# Side-chain replacements in an antibody against a YCII-related protein

The target is a YCII-related domain-containing protein from the Terrabacteria group, possibly a single domain of it. The binding site is largely helical, mixing charged and polar residues with small, nonpolar ones.

Target sequence: MALFAVAITFVEDEERRLKVRPTHREYLQTLLDAGKLHESGPYTDDSGALLIYDAENEAEVKEIVANDPYTAGGVIGDTTIKEWNVVFSRMKG

Starting antibody variable domains, heavy and light: VH: QVQLVQSGSELKKPGASVRISCKASGYTFKDHFMNWVRQAPGQGLEWMGWINDLWDLTTYAQAFTGRFVFSLDTSVNTAYLQINSLEAGDTAVYYCARRIGYPPSALDYWGQGTLVTVSS VL: QSALTQPPSASGSPGQSVTISCTGTSSDIAGGLPVSWYQQHPGSAPKLIIYEASKRPSGVPDRFSGSKSGNTASLTVSGLQAEDEADYYCSSAASGGRAVFGGGTKLTVL

Backbone model:
């Protein structure tokens, strides 16, 4: 298992994003409960979001992103996936 | 059994409008994307876009952002494609097709197609 | 965005195997978005035969198989039969919740 930093940008269509967002948040809750989502949130300027996934490999992360309602709903502009080494953290365990 | 049943063929003059229906049965209509696909005579498949009730969203392919209008009537589980200001180049078979929601892309059930012929 | 590229035709003899390619870009196939394949006989609606690059819907014979590598997806039809003569289209999800089709490949069984 490894941590992956996923940065997404939102398309410039706030109405679309807000309509899909409840479904997206339900999906993220299922990932959080399954231990696959470490943490996530939109940037304060609403330009995009950072999502930290706990996954076996990048292929699993691509599948997680592909199944995200934001993908099907056309909310995501660009996606960047990077495997992430946590050197400093406030969180234990 | 999932079925998509489309209205019958249409013969129209340029400048007229047409409305094609696609009645769905055998699944929860609200949870899926209804796609429209065009096939001109002797040509390939051309994705036109989708409409979805769950999010109240419509997405058109760029070529179809003008005269083509998708709508739904969820009380009768029916999707509609309206084509306004018909041109001869609109002569084609139009299909409705259901998309599996996640991941997006597979069109697992198709209507039988509706031929629209536009001639002077 | 550009359509997916397929060869316009392919052929094989009964019992042989034929592979049809579908080449996309980093914004669709190479970007990890799912690929599907459709079979269309003349006068009929298309039928889904492969989804998520390599999965078969119920009722599709196992002589139809799919794979993906890099920006290219492949459909292989083994044990060719006369009924396999049809047009074959690939499709991929694309950014913005959109989809694209390839130009289609006419498969002839000789």
């Amino acid at each position: 298992m490894a941590l992956f930093a996923v940065a997404i940008t939102f398309v410039e269509d706030e109405e679309r994003r807000l309509k899909v967002r409840p479904t997206h948040r339900e999906y993220l809750q299922t990932l959080l409960d399954a231990g696959k989502l470490h943490e996530s949130g939109p940037y304060t300027d609403d330009s995009g979001a950072l999502l930290i996934y706990d996954a076996e490999n990048e292929a699993e992360v691509k599948e997680i992103v592909a199944n995200d309602p934001y993908t099907a709903g056309g909310v995501i502009g660009d996606t960047t996936i990077k495997e992430w080494n946590v050197v400093f953290s406030r969180m234990k365990g | 059994q999932v079925q998509l049943v489309q209205s019958g063929s249409e013969l129209k003059k340029p400048g007229a409008s047409v409305r094609i229906s696609c009645k769905a049965s055998g699944y929860t209509f609200k949870d899926h994307f209804m796609n429209w696909v065009r096939q001109a005579p002797g040509q390939g498949l051309e994705w036109m876009g989708w409409i979805n009730d769950l999010w109240d969203l419509t997405t058109y392919a760029q070529a179809f952002t003008g005269r083509f209008v998708f709508s739904l009537d969820t009380s009768v589980n029916t999707a509609y494609l309206q084509i306004n200001s018909l041109e001869a180049g609109d002569t084609a078979v139009y299909y409705c097709a259901r998309r599996i929601g996640y991941p997006p892309s597979a069109l697992d059930y198709w209507g039988q197609g509706t031929l629209v012929t536009v001639s002077s | 965005q550009s359509a997916l590229t397929q060869p316009p035709s392919a052929s094989g003899s009964p019992g042989q195997s034929v592979t049809i390619s579908c080449t996309g870009t980093s914004s669709d196939i190479a970007g990890g978005l799912p690929v599907s394949w459709y079979q269309q006989h003349p006068g009929s609606a298309p039928k889904l035969i492969i989804y998520e690059a390599s999965k078969r819907p119920s009722g599709v014979p196992d002589r139809f198989s799919g794979s993906k590598s890099g920006n290219t997806a492949s459909l292989t039809v083994s044990g060719l039969q006369a009924e396999d003569e049809a047009d074959y289209y690939c499709s991929s999800a694309a950014s913005g919740g959109r989809a694209v089709f390839g130009g289609g490949t006419k498969l002839t069984v000789l």

Nothing here has been made or assayed, so all structures and binding effects are predictions. Numbering is sequential along each chain. Antibody residues are labelled heavy or light, and the others belong to the target. Each mutant is compared with the reference, the best design so far, and is discarded unless it ranks better.

## Heavy Phe55 and light Met97

The first mutant has phenylalanine in place of heavy Trp55 and methionine in place of light Gly97. The tryptophan rests against Lys19, Val20, Thr23, Pro69, Ala72 and Gly73, hydrogen bonding to Thr23, while the glycine grazes Thr71, Ala72 and Gly74. Predicted affinity decreases sharply. No reliable pose emerges, and either replacement could be responsible.

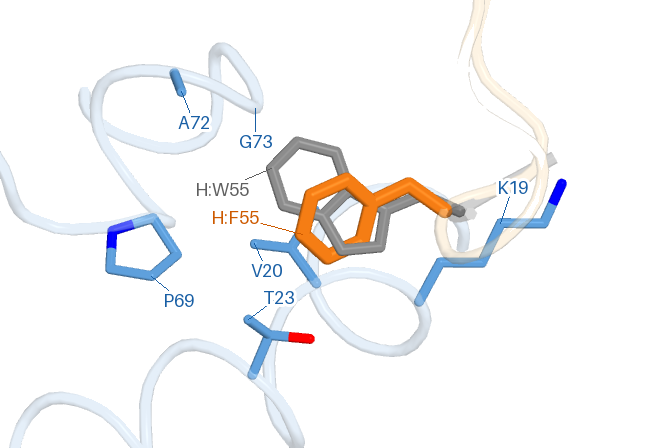
Phenylalanine in place of heavy Trp55 near Val20, Thr23 and Pro69, with the old side chain gray, the new one orange and target residues blue. Only one of the repeated predictions is pictured each time, with dashes for its possible hydrogen bonds; some don't hold up in repeat predictions, and the text doesn't count them.

## Heavy Phe57 and Ala101

Phenylalanine in place of heavy Leu57, which lies against Arg16 and Lys19, accompanies alanine in place of heavy Gly101, which brushes Ala72. The mutant ranks far worse. The ring meets Arg16, Val20 and Gly73, the alanine has no stable partner, and heavy Asp56 loses its salt bridge to Lys19. The ring may disturb this charge pair.

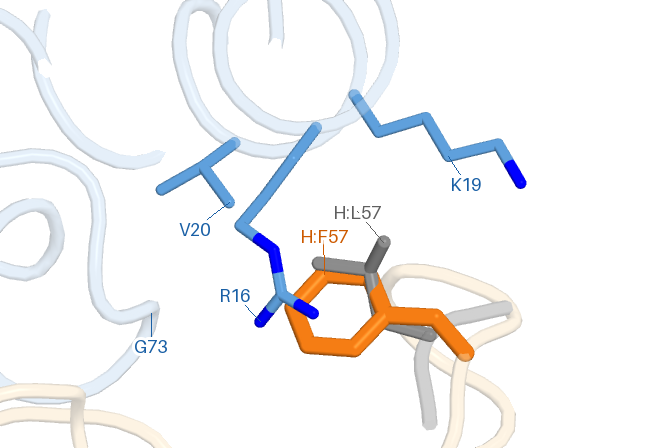
Phenylalanine in place of heavy Leu57, with Arg16, Lys19, Val20 and Gly73.

## Heavy Leu33 and Gln58, light Leu96

This mutant has leucine in place of heavy Phe33, glutamine in place of heavy Thr58 and leucine in place of light Gly96. The original residues respectively touch Ala72, form a backbone hydrogen bond with Arg16, and skim Gly74 and Ile76. It comes out far behind in the prediction. The backbone bond survives and light Leu96 makes only glancing contacts, but heavy Leu33 leaves Ala72, as does the hydrogen bond from heavy Arg99. Weaker support around Ala72 may contribute.

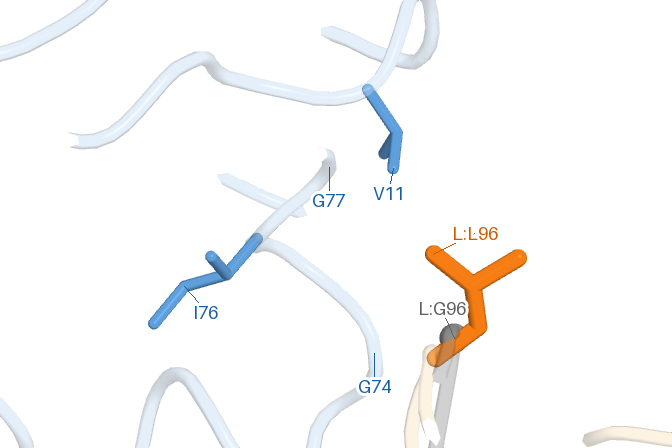
Leucine in place of light Gly96, with Val11, Gly74 and Ile76.

## Heavy Val55, light Trp30 and Leu97

Valine in place of heavy Trp55, which covers Val20 and Thr23, joins tryptophan in place of light Ala30, near Lys62, and leucine in place of light Gly97, near Ala72. The ranking is far worse, with no dependable pose. Valine probably cannot span the surface the indole covers, although the light-chain replacements may also matter.

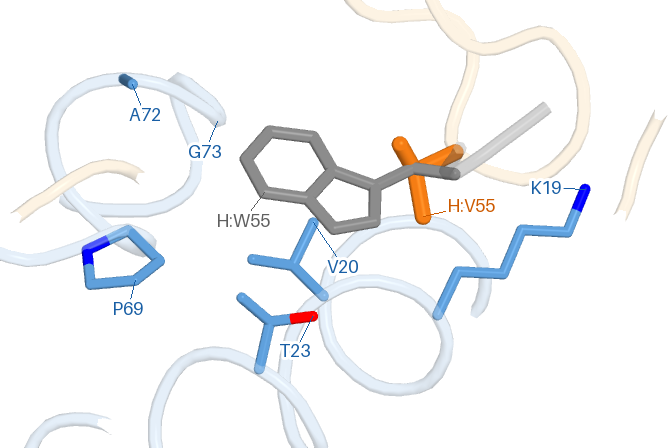
Valine in place of heavy Trp55, with Val20, Thr23 and Pro69.

## Light Leu96 and Leu97

Here leucine stands in place of both light Gly96 and light Gly97, which skirt the target around Gly74. Predicted affinity falls steeply, and the placement becomes uncertain. Since an earlier mutant holds a pose with light Leu96, suspicion falls on position 97.

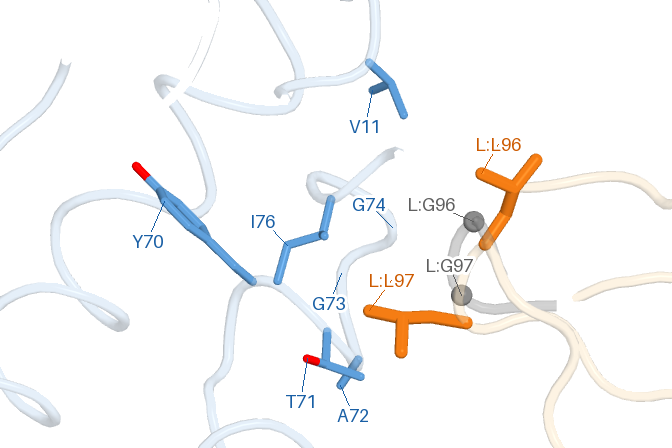
Leucines in place of light Gly96 and Gly97, overlaid on the reference pose near Thr71, Ala72 and Gly74.

## Heavy Phe55 and Thr104

Phenylalanine in place of heavy Trp55, the partner of Thr23, returns with threonine in place of heavy Pro104, which has no persistent contact. The mutant ranks worse. Threonine finds no partner, and phenylalanine keeps Val20, Thr23 and Gly73 but gives up Lys19, Pro69, Ala72 and the hydrogen bond. Its smaller ring, lacking the indole NH, plausibly explains the decline.

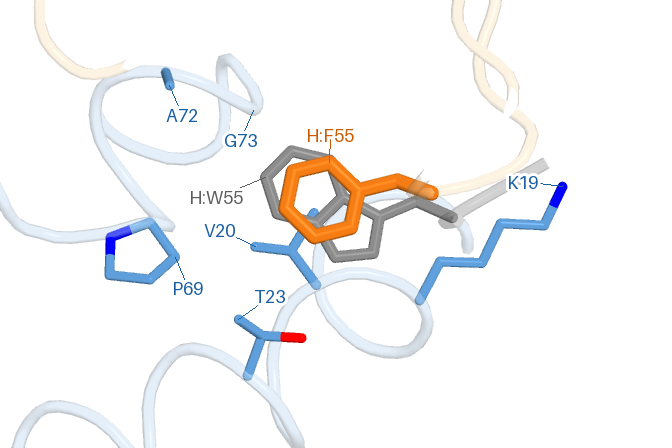
Phenylalanine in place of heavy Trp55, with Lys19, Val20, Thr23 and Gly73.

## Heavy Gln50 and Glu55

Glutamine in place of heavy Trp50, which lies on Gly73, is combined with glutamate in place of heavy Trp55, which covers the adjoining patch. This pair comes out far behind in the prediction, without a trustworthy pose. Flexible polar side chains are probably poor substitutes for flat rings on this mostly nonpolar surface.

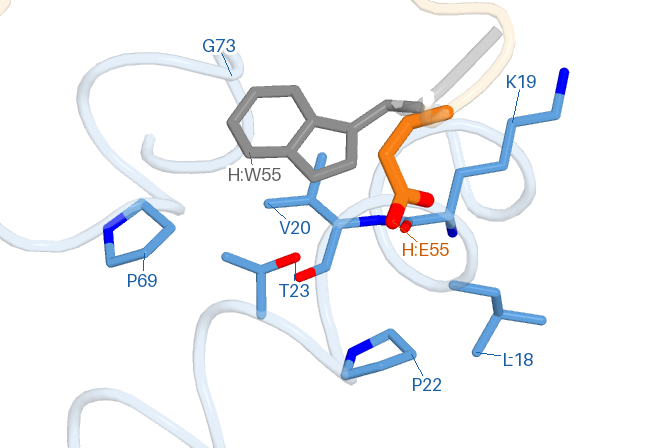
Glutamate in place of heavy Trp55, overlaid on the reference pose near Lys19, Val20 and Thr23.

## Heavy Leu33 and Leu50

The next mutant has leucine in place of heavy Phe33, which touches Ala72, and of heavy Trp50, which touches Gly73. Predicted affinity decreases greatly, and no clear binding mode remains. Hydrophobicity alone seems insufficient, perhaps because such small target residues are best reached by broad rings.

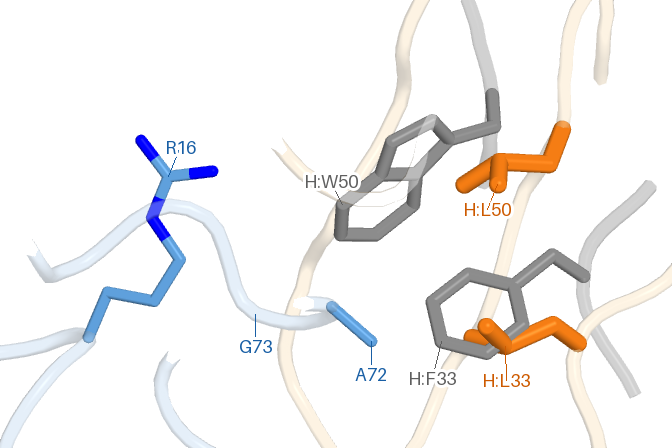
Leucines in place of heavy Trp50 and Phe33, with Arg16, Ala72 and Gly73.

## Heavy Asn58 and Ser99, light Thr96

Asparagine in place of heavy Thr58 comes with serine in place of heavy Arg99 and threonine in place of light Gly96. The original residues respectively bond to Arg16, bond to the Ala72 backbone and brush Gly74 and Ile76. The ranking is essentially unchanged, so the reference stays. Asparagine retains the backbone bond, threonine grazes Thr71 and Gly74, serine has no stable contact, and heavy Trp55 leaves Lys19. The arginine's bond thus appears dispensable, unless another replacement compensates.

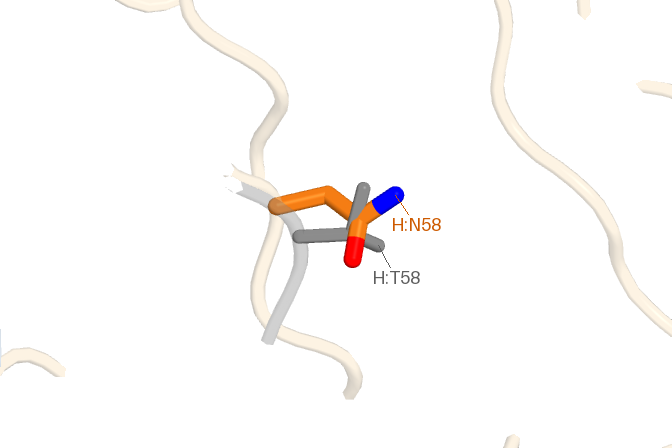
Asparagine in place of heavy Thr58, with no target residue near enough to draw.

## Heavy Ile104 and light Ala96

Isoleucine in place of heavy Pro104, which lacks a regular partner, is paired with alanine in place of light Gly96, near Gly74 and Ile76. Predicted affinity decreases. Isoleucine gains no contact and alanine just reaches Gly74. These contacts explain little, though the proline may help shape its loop.

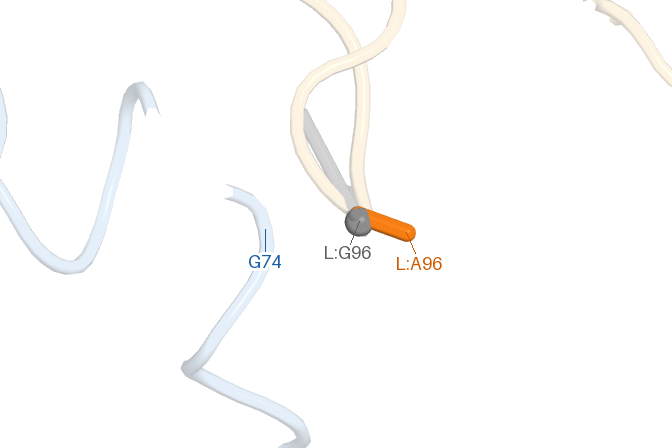
Alanine in place of light Gly96, beside Gly74.

## Heavy Ile55 and light Thr97

This mutant carries isoleucine in place of heavy Trp55, over Val20 and Thr23, and threonine in place of light Gly97, beside Ala72. It ranks far worse and cannot be positioned reliably. Both replacements introduce branching next to the backbone, and isoleucine lacks the indole's breadth and hydrogen-bond donor, so either could be at fault.

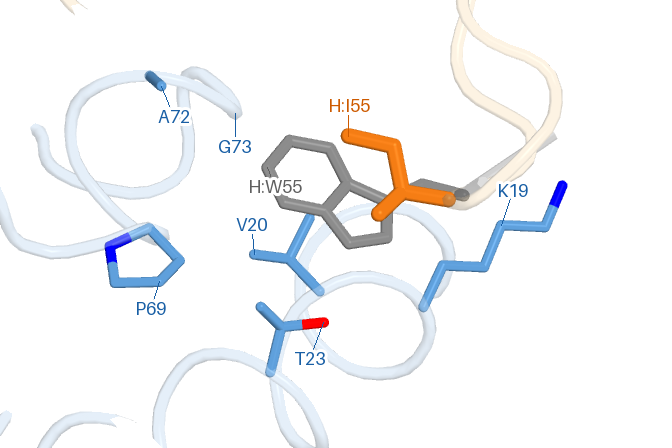
Isoleucine in place of heavy Trp55, overlaid on the reference pose near Val20, Thr23 and Pro69.

## Heavy Thr104 and light Met97

Threonine in place of heavy Pro104, which makes no lasting contact, now accompanies methionine in place of light Gly97, close to Thr71, Ala72 and Gly74. The prediction puts this mutant far behind, with an unresolved pose. Heavy Thr104 permits a pose in an earlier mutant, which again implicates light position 97.

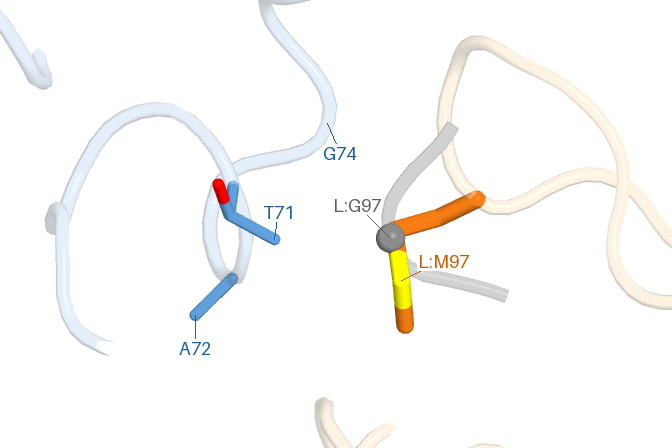
Methionine in place of light Gly97, with Thr71, Ala72 and Gly74.

## Heavy Met58 and Ala59, light Leu97

Methionine in place of heavy Thr58 and alanine in place of heavy Thr59 alter residues that hydrogen bond to Arg16, while leucine in place of light Gly97 alters one beside Ala72. The ranking is much worse, with no credible pose. Alanine lacks threonine's hydroxyl, but the lost glycine may suffice, since its position could be too tight for a side chain or need an unusual backbone conformation.

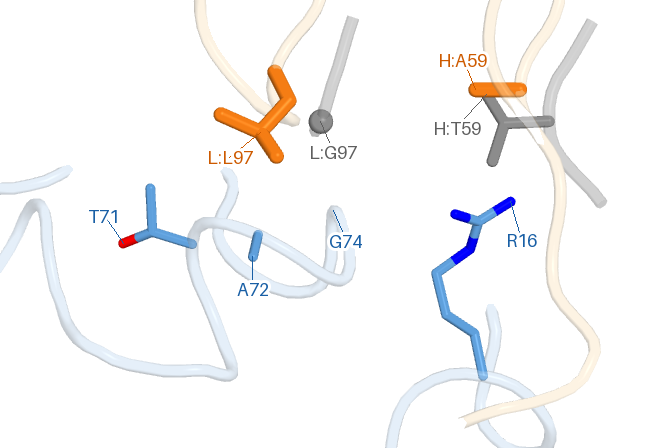
Leucine in place of light Gly97 and alanine in place of heavy Thr59, with Arg16, Thr71, Ala72 and Gly74.

## Heavy Asp58 and Phe102

Aspartate in place of heavy Thr58, whose backbone bonds to Arg16, is combined with phenylalanine in place of heavy Tyr102, which rests on Pro69. Predicted affinity increases, and this mutant becomes the reference. The backbone bond persists, and the ring now meets Thr23 as well as Pro69. Removing the hydroxyl may allow closer packing, and a negative charge may suit nearby Arg16, but the effects cannot be separated.

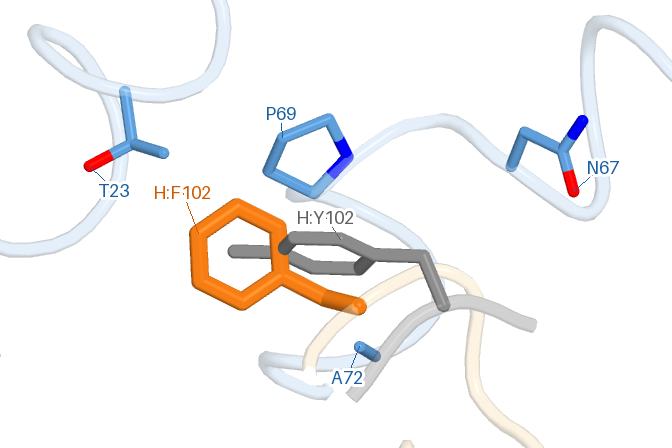
Phenylalanine in place of heavy Tyr102, with Thr23, Asn67, Pro69 and Ala72.

## Heavy Phe52 and light Met33

Phenylalanine in place of heavy Asn52, which has no consistent target contact, joins methionine in place of light Leu33, which skims Ala66 and Thr71. The mutant comes out ahead in the prediction and is carried forward. Methionine settles against Thr71, perhaps because its unbranched chain reaches farther. The phenylalanine stays off the target, so any contribution is probably indirect.

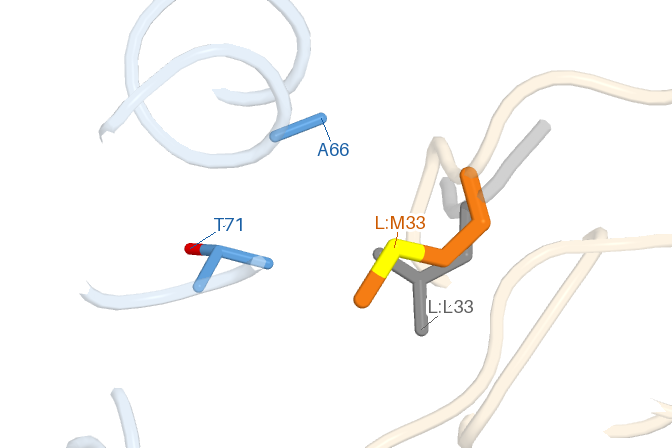
Methionine in place of light Leu33, with Ala66 and Thr71.

## Heavy Tyr57 and light Asn31

Here tyrosine in place of heavy Leu57, against Arg16 and Lys19, comes with asparagine in place of light Gly31, near Lys62. Predicted affinity drops sharply. Asparagine still only grazes Lys62. Tyrosine touches and hydrogen bonds to Arg16, but heavy Asp58 and Thr59 lose their bonds to it. As with phenylalanine, a ring here seems to disrupt neighbouring polar contacts.

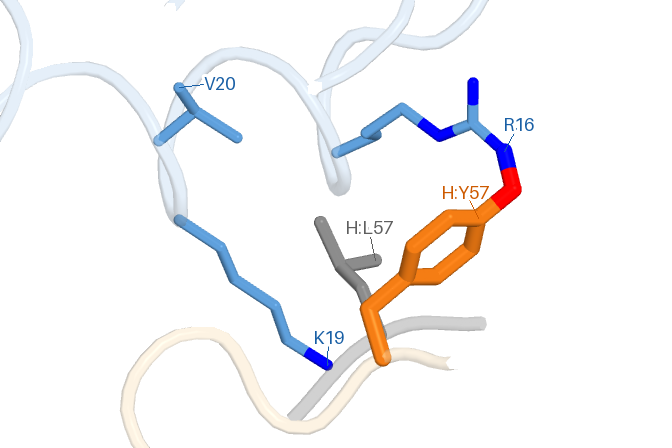
Tyrosine in place of heavy Leu57, with Arg16, Lys19 and Val20.

## Heavy Lys54 and Thr103, light Tyr30

This mutant has lysine in place of heavy Leu54, threonine in place of heavy Pro103 and tyrosine in place of light Ala30. The leucine has no stable partner, the proline now rests on Asn67, and the alanine brushes Lys62. It ranks better and becomes the reference. The new residues make only faint contacts: lysine with Thr23 and Glu26, threonine with Asn67, and tyrosine with Lys62. Heavy Phe102 gains Ala72 and light Pro34 gains Ala66, while light Met33 leaves Thr71. The benefit may come from this resettling or from attraction between the lysine and Glu26.

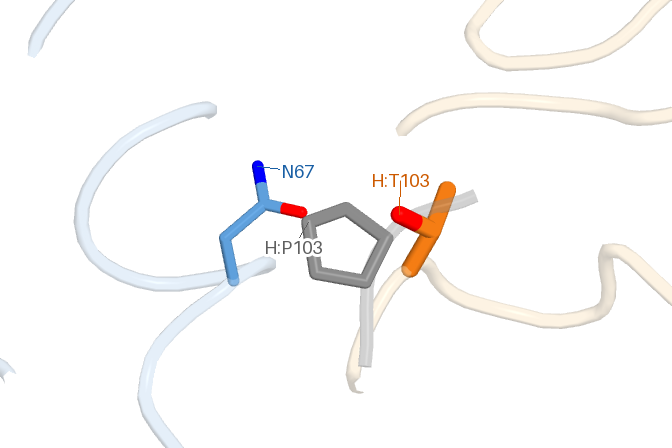
Threonine in place of heavy Pro103, beside Asn67.

## Heavy Ser55 and Leu104

Serine in place of heavy Trp55, which covers Val20, Thr23, Pro69 and Gly73, is paired with leucine in place of heavy Pro104, now against Ala66. The mutant comes out far behind in the prediction. Serine merely grazes Lys19, and both the leucine and light Pro34 are off Ala66. Heavy Phe102 gains Val20, light Met33 regains Thr71 and light Tyr30 forms a backbone bond with Lys62, but these apparently cannot offset the lost packing.

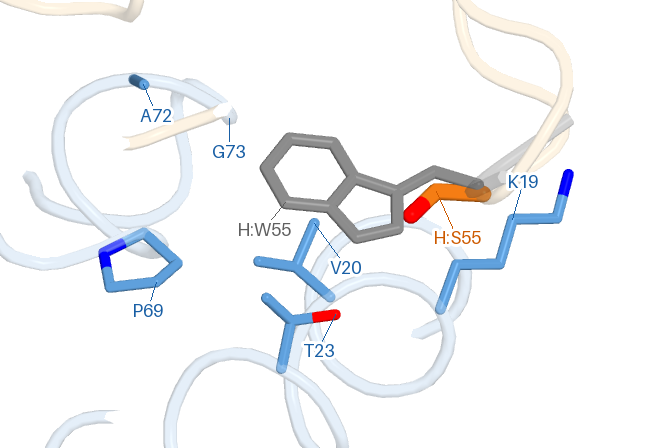
Serine in place of heavy Trp55, with Lys19, Val20, Thr23 and Pro69.

## The resulting design

The best design carries heavy Phe52, Lys54, Asp58, Phe102 and Thr103 with light Tyr30 and Met33. It ranks far better than the start, and its interface is predicted with confidence.

Final sequence: VH: QVQLVQSGSELKKPGASVRISCKASGYTFKDHFMNWVRQAPGQGLEWMGWIFDKWDLDTYAQAFTGRFVFSLDTSVNTAYLQINSLEAGDTAVYYCARRIGFTPSALDYWGQGTLVTVSS VL: QSALTQPPSASGSPGQSVTISCTGTSSDIYGGMPVSWYQQHPGSAPKLIIYEASKRPSGVPDRFSGSKSGNTASLTVSGLQAEDEADYYCSSAASGGRAVFGGGTKLTVL

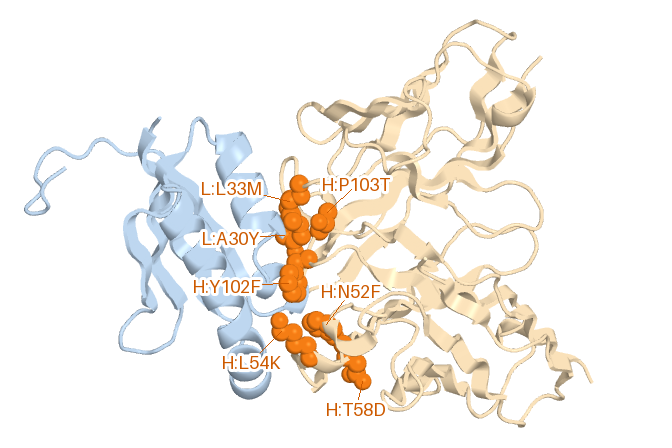
The final complex, with the target pale blue, the antibody pale orange and side chains that differ from the start as orange spheres.

## What the target asks of a binder

The predictions favor aromatic coverage of the patch formed by Val20, Thr23, Pro69, Ala72 and Gly73. Heavy Trp55 supplies a broad ring and a hydrogen bond to Thr23, flanked by heavy Trp50 and Phe102. At the basic edge, they favor heavy Asp56 paired with Lys19, a compact leucine at heavy 57, and hydrogen bonds to Arg16 from heavy Thr59 and the backbone of heavy 58, where several side chains preserve the bond. Nonpolar heavy Pro104, light Met33 and light Pro34 close around Ala66.

The predictions argue against smaller residues at heavy 55, rings at heavy 57, any side chain tried at light 97, and loss of heavy Phe33, Trp50 or Pro104. Because every mutant combines replacements, these preferences are inferred from recurring patterns, most firmly for heavy Trp55 and light Gly97.